The target is chemotaxis protein CheY.

Target sequence: MYKTNVDFSGLRILVVENHELMRRLLGEMLRGFGVRHVRYAHDVPGAIEHIYGARFDVVILDFFLGELDGADFAKHIRFDEDCCNRMVPILLITGMPDHHKVMRVLDAGINAMLAKPIAAKDLYHRIHALIAKPQPFIITNDYVGPQRSRKKPAISKRRPRPALLAASARRRARREMPNPAHEDGILI

Starting binder sequence: DDDDEDEFLDFAVEQAQDAYGGDDDSRELREVVDELKELAARLKDEKLREEARRELLSLGEIALGSSDSSEVNDFLDENAEKIEALRAAA

The predicted pose of the binder on its target:
């Protein structure tokens, strides 16, 4: 079975995680995938500073961030009409995806979830899915985020897709595989 | 409430379909989830309805916590007799 290589070198990723060792591990995984542009925040105020300072293609977000959590951050950027990252794909990571916690972050407008412990191959596949299969974006008075089965569109808007898939086709001619996508995985 | 729980279950199935690569196991998960939702709606005994909803939520949480179908399949195997009893009671 052929493995499709997508060129992640142009992706701009924000990692929001309050544990230093987890931030470091996520950064090592992303560098192993070929990501060159990673920014880090350890809490919600720091993440807000980054979100208004640059454009991002993906946000990787831990649920627990201290006094404010990942749902607080997601809701903030989703409901700010002037945020250039309003539609950014958000990948939530969490240690225990109980249904109450999950529903809170879904209502805040997250796109996808990954449970700890995190293997590099699973992180890679989640990021790839967010880029390759962008979800329609829904804006209502009560919900702003990716379309889900229970949220009917009032306004449906597709996030502009990065040109990564076209670039990955050209880069596949060089035939270099992402190292972490083939590891046995490092679990945290 | 059931509406929040059903949205959670829909999200769990969607995430499993993305993680499992759309194989037969992700189709089976969707079918089991849909069946258990329907069984819970038909059960007249409140205690059995609560049990069916707990099984559904556990299944969804396991699916979200897994990178492949193995833990989901283990859960279904371990709870096969309970699920069959719920079918018979509905």
């Amino acid at each position: 079975m052929y493995k499709t290589n997508v060129d992640f070198s142009g992706l701009r990723i924000l990692v929001v995680e309050n544990h230093e060792l987890m931030r470091r591990l996520l950064g090592e995984m992303l560098r192993g995938f070929g990501v060159r542009h990673v920014r880090y925040a350890h809490d919600v105020p720091g993440a807000i500073e980054h979100i208004y300072g640059a454009r991002f293609d993906v946000v990787i977000l831990d649920f627990f961030l201290g006094e404010l959590d990942g749902a607080d951050f997601a809701k903030h950027i989703r409901f700010d009409e002037d945020c250039c990252n309003r539609m950014v794909p958000i990948l939530l990571i969490t240690g225990m995806p109980d249904h109450h916690k999950v529903m809170r972050v879904l209502d805040a407008g997250i796109n996808a979830m990954l449970a700890k412990p995190i293997a590099a191959k699973d992180l890679y596949h989640r990021i790839h899915a967010l880029i390759a299969k962008p979800q329609p974006f829904i804006i209502t008075n009560d919900y702003v985020g990716p379309q889900r089965s229970r949220k009917k569109p009032a306004i449906s808007k597709r996030r502009p897709r990065p040109a990564l898939l076209a670039a990955s086709a050209r880069r596949r001619a060089r035939r270099e595989m992402p190292n972490p996508a083939h590891e046995d995985g490092i679990l945290i | 409430d059931d509406d929040d729980e059903d949205e959670f279950l829909d999200f769990a199935v969607e995430q499993a379909q993305d993680a499992y690569g759309g194989d037969d196991d992700s189709r089976e998960l969707r079918e089991v989830v849909d069946e258990l939702k329907e069984l819970a709606a038909r059960l007249k005994d409140e205690k059995l309805r609560e049990e069916a909803r707990r099984e559904l939520l556990s299944l969804g949480e396991i699916a979200l916590g897994s990178s492949d179908s193995s833990e989901v399949n283990d859960f279904l195997d371990e709870n096969a007799e309970k699920i069959e009893a719920l079918r018979a009671a509905a």

All structures and outcomes here are computed, and none has been confirmed by experiment.

## Mutant 1

Q: Does predicted binding drop when the binder changes S to E at position 67?

A: No, it stays about level. This loop serine grazes target D122. Glutamate packs against target L114 and D122 and forms a salt bridge with R126, but repulsion from D122 may cancel the benefit. The starting binder remains the template, the best design so far.

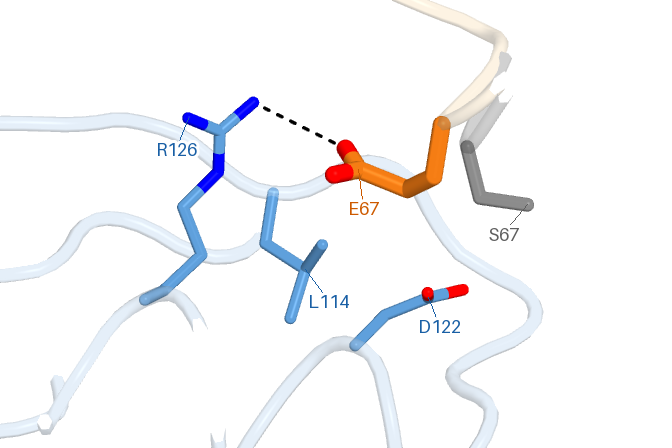
S to E at position 67, with the old side chain gray, the new one orange, and target L114, D122 and R126 blue. Only one of the repeated predictions is pictured each time, with dashes for its possible hydrogen bonds; a bond that most other predictions lack is treated as absent in the text.

## Mutant 2

Q: With R to W at position 42, is modelled binding tighter or looser than the template's?

A: Looser. In helix 2, arginine has no steady target contact, whereas tryptophan rests against target K157 and P160. The binder shifts, and its E7 gains a salt bridge to target R150. These added contacts do not explain the loss.

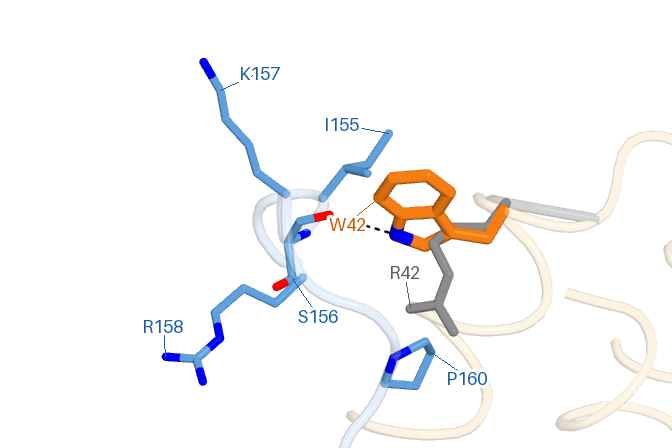
R to W at position 42 near target K157 and P160, with the old binder overlaid on the new pose.

## Mutant 3

Q: Which way does predicted binding move with F to W at position 8?

A: Sharply downward. Phenylalanine in helix 1 sits against target H99, V102 and M103. The mutant cannot be placed reliably, which suggests that the larger ring does not fit.

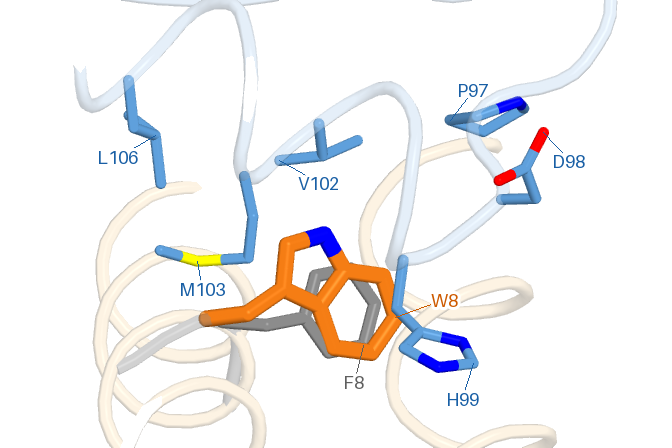
F to W at position 8, overlaid on the earlier pose beside target H99, V102 and M103.

## Mutant 4

Q: Would D to M at position 4, E to W at 7, F to W at 8 and E to D at 61 be a gain or a loss?

A: A large predicted loss, with no dependable pose. In the template, binder E7 pairs with target R148, and binder E61 hydrogen-bonds to target H99. Disturbing these may hurt, though W8 alone already causes a similar collapse.

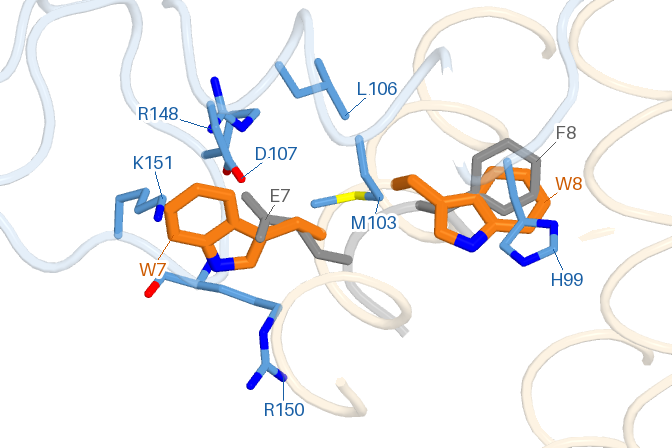
E to W at position 7 and F to W at 8, overlaid on the earlier pose near target H99, M103 and R148.

## Mutant 5

Q: After L to A at position 9, D to Y at 18, A to D at 19 and K to R at 47, does computed binding fall?

A: No, it rises, and this becomes the template. In helix 1, position 18 trades a salt bridge with target K133 for packing against R126 and A129. Binder D19 pairs with target R126, though it lies near the acidic D122. Positions 9 and 47 make no steady contact. The pose also shifts, and no single mutation can take the credit.

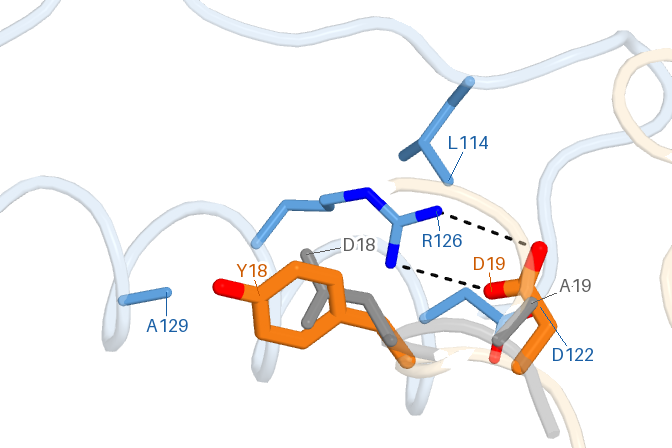
D to Y at position 18 and A to D at 19, with target D122, R126 and A129.

## Mutant 6

Q: Do E to L at position 5, E to L at 7 and L to I at 57 tighten or loosen predicted binding?

A: They tighten it, and all three join the template. Binder L5 makes no steady contact, L7 gives up the salt bridge to target R148, and binder I57 keeps the packing against target H99. Other contacts are lost too, so the contacts leave this gain unexplained.

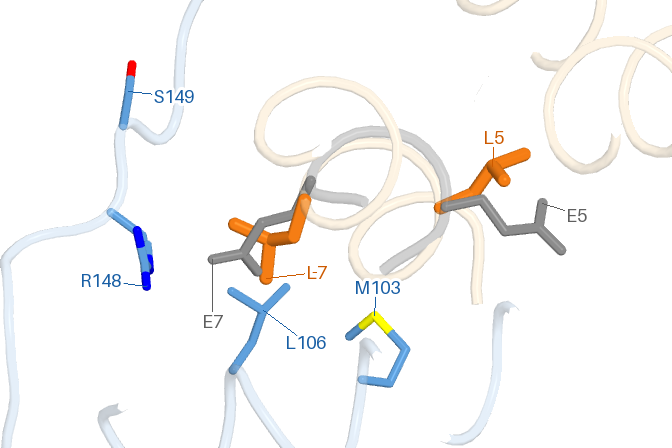
E to L at positions 7 and 5, with target M103, L106 and R148.

## Mutant 7

Q: In which direction does A to V at position 90 move modelled binding?

A: Neither, to any clear degree. The binder's last residue has no steady target contact in either form, and the template stands.

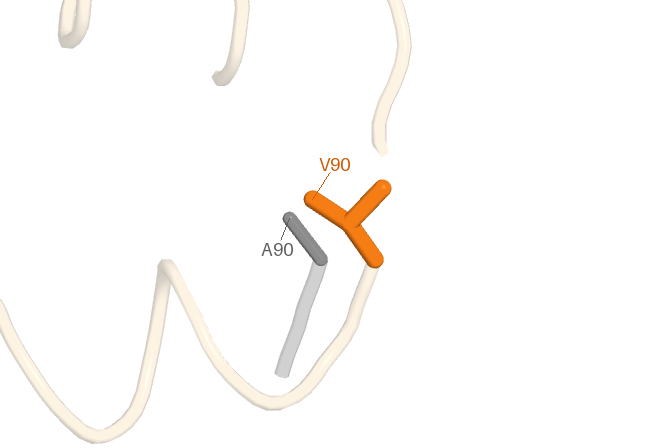
A to V at position 90, with no target residue near enough to draw.

## Mutant 8

Q: Is D to R at position 19 a gain or a loss?

A: A predicted gain, and R19 enters the template. Aspartate pairs with target R126 but faces the like charge of D122. Arginine instead forms a salt bridge with D122, packs against target L114 and hydrogen-bonds to the backbone of A115 and P117. Its positive charge and long reach probably both help.

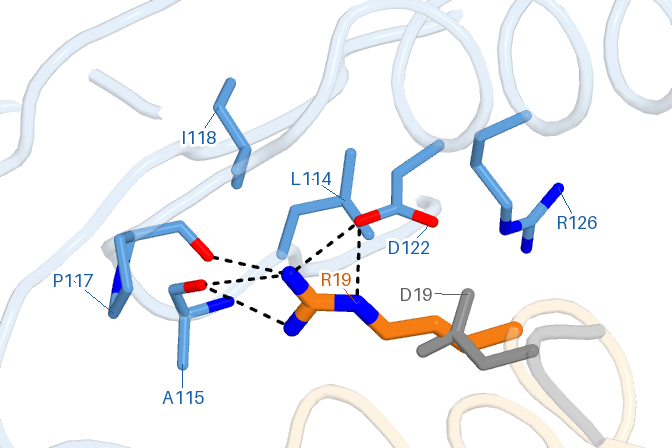
D to R at position 19, with target L114, A115, P117 and D122.

## Mutant 9

Q: Does predicted binding decline after F to H at position 8, Y to T at 18, E to Q at 28 and E to V at 61?

A: Yes, it declines. Binder H8 keeps its packing and adds a hydrogen bond to target H99. However, position 18 loses target A129, position 28 its salt bridge to target R171, and position 61 its hold on H99. The pose shifts, and any of these changes could contribute.

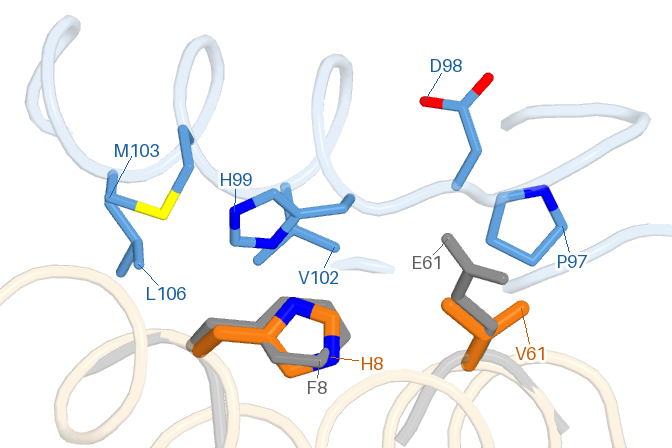
F to H at position 8 and E to V at 61, with target D98, H99 and V102.

## Mutant 10

Q: Is the binder with R to H at position 19 expected to hold more tightly or more loosely?

A: More loosely. Histidine still touches target D122 and hydrogen-bonds to R126, but the salt bridge and backbone hydrogen bonds disappear. It is probably too short and too weakly charged to replace arginine.

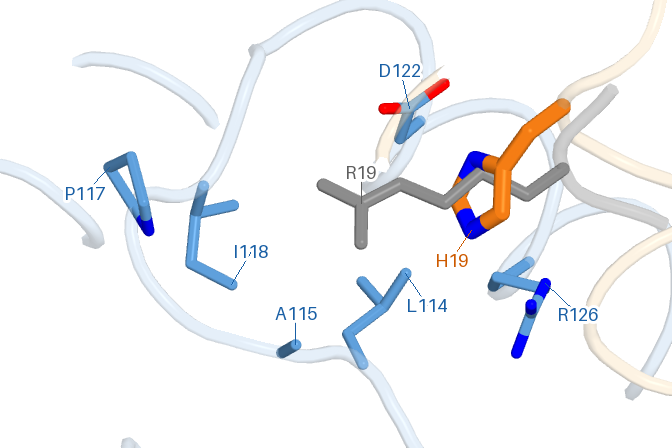
R to H at position 19, with target A115, P117, D122 and R126.

## Mutant 11

Q: Where does computed binding go with F to L at position 8, F to Q at 11, Q to E at 15 and E to H at 28?

A: Far down, and no trustworthy pose emerges. In the template, F11 nestles among target V102, L106, A112 and M113, next to binder F8. Removing both rings plausibly strips the cover from this hydrophobic patch, though the polar contacts at positions 15 and 28 may also suffer.

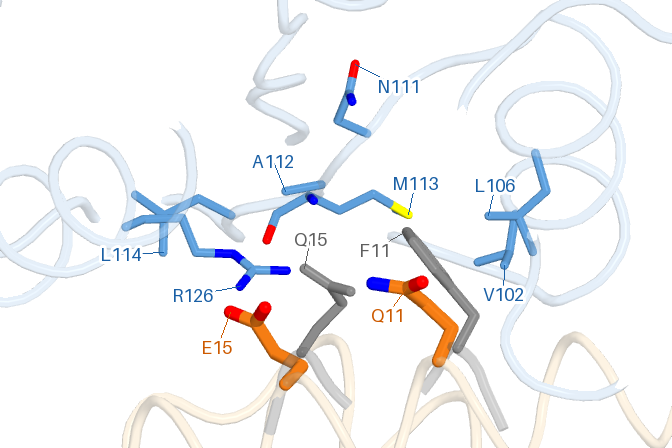
F to Q at position 11 and Q to E at 15, with target V102, L106, M113 and R126.

## Mutant 12

Q: Would E to I at position 35, E to R at 38 and D to H at 74 bring a gain or a loss?

A: Neither is predicted, so the template stays. Helix 2 loses its salt bridge to target R161 and its packing against P153, while binder L76 gains contact with target R171. The lost contacts may be dispensable, or offset.

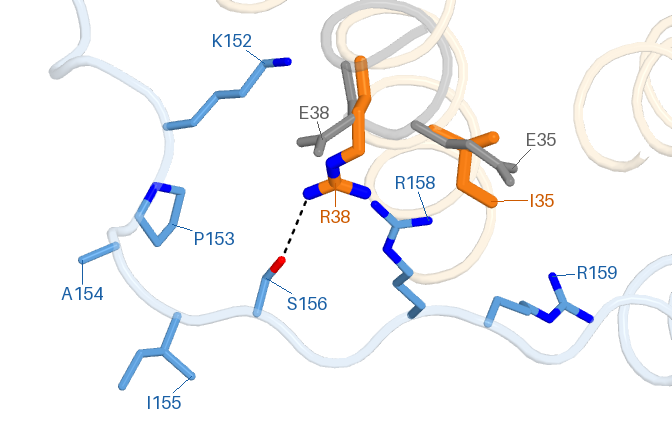
E to R at position 38 and E to I at 35, with target P153 and S156.

## Mutant 13

Q: How does predicted binding respond to L to V at position 7, Q to Y at 15 and R to M at 30?

A: It falls steeply. Binder Q15 hydrogen-bonds to target R126 and the M113 backbone, whereas tyrosine packs against M113 and L114 and bonds to the A115 backbone. Position 7 gains target M103, and position 30 loses target K151. Glutamine's particular bonds may matter more than added packing, but this mutant does not isolate them.

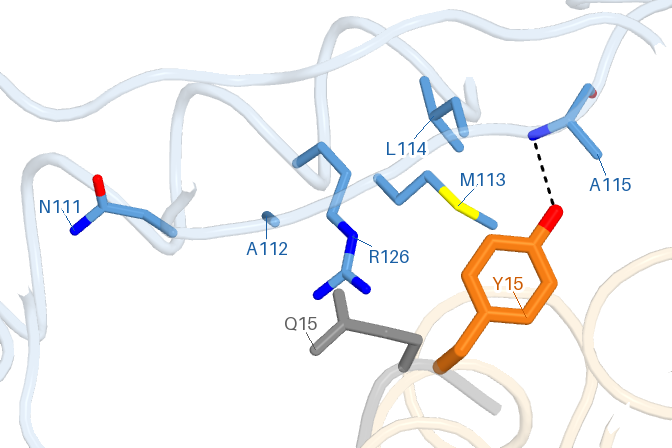
Q to Y at position 15, with target M113, L114, A115 and R126.

## Mutant 14

Q: Do Y to D at position 18, R to A at 19, E to D at 38 and L to Q at 64 add up to a gain or a loss?

A: A large computed loss. Binder D18 regains the salt bridge to target K133 but gives up tyrosine's packing. Alanine keeps none of arginine's bonds, position 38 leaves target P153, and position 64 leaves target V102. Binder Q15 also loses its bond to target R126, so the damage may be cumulative.

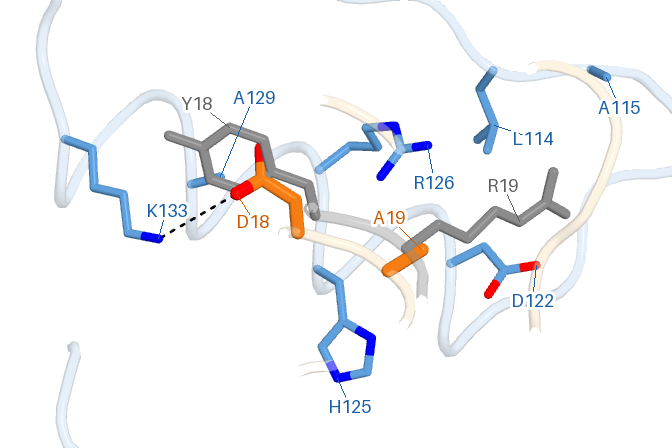
R to A at position 19 and Y to D at 18, with target D122, R126 and K133.

## Mutant 15

Q: Does modelled binding weaken with D to K at position 3, E to L at 35, L to K at 76 and R to N at 87?

A: Yes, it weakens. Position 35 loses its salt bridge to target R161, and position 87 moves its hydrogen bond from the backbone of R161 to that of R159. In helix 4, K76 puts a positive charge beside target R171, a possible source of repulsion.

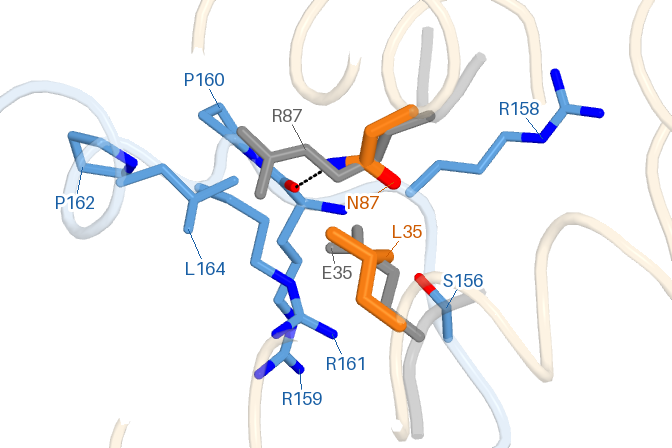
R to N at position 87 and E to L at 35, with target R159, R161 and L164.

## Mutant 16

Q: With E to Q at position 31, N to Y at 73 and L to R at 76, is predicted binding tighter or looser?

A: Looser. Binder N73 lies against target R171, but none of the new residues makes steady contact. The pose shifts, and binder D25 and E28 lose their salt bridges to target R174 and R171, which may account for the decline.

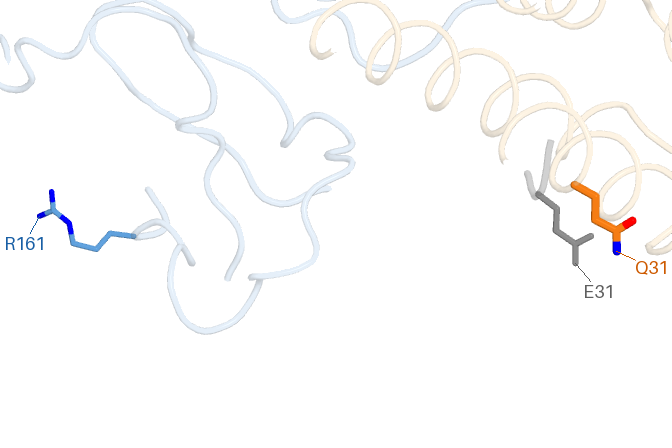
E to Q at position 31, with target R161.

## What the target favors

The best design is mutant 8, which also carries the mutations of mutants 5 and 6. It has a confidently modelled interface and is predicted to bind far better than the starting binder.

Final binder sequence: DDDDLDLFADFAVEQAQYRYGGDDDSRELREVVDELKELAARLKDERLREEARRELISLGEIALGSSDSSEVNDFLDENAEKIEALRAAA

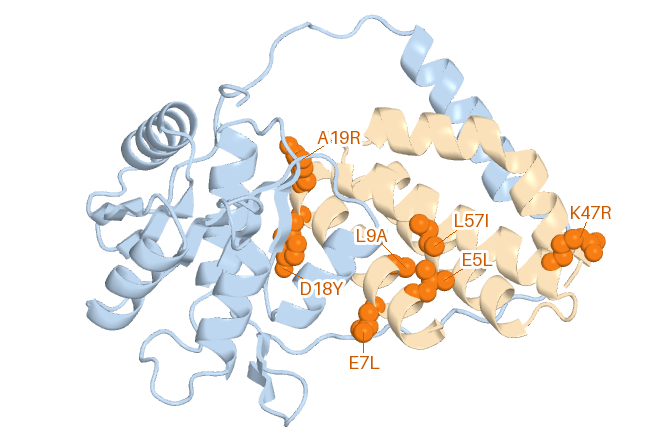
The final complex, with the target pale blue, the binder pale orange and the side chains that differ from the start as orange spheres.

The predictions favor phenylalanines at binder positions 8 and 11, covering the hydrophobic patch around target V102. Further along helix 1, they favor glutamine at 15 for hydrogen bonds, tyrosine at 18 for packing, and arginine at 19 to reach target D122 and the nearby backbone. Of these, only positions 8 and 19 are tested alone.

In helix 3, the favored design sets I57 and E61 against target H99, with a leucine at 64 against target P97 and V102. Acidic binder residues D25, E28 and D77 complement the target's basic stretch of R171, R174 and R175.

The predictions argue against tryptophan at 8 or 42, and against replacing arginine at 19. Less certainly, since these come in combination, they disfavor polar residues at 11 or 64, replacing glutamine at 15, and positive charge at 76.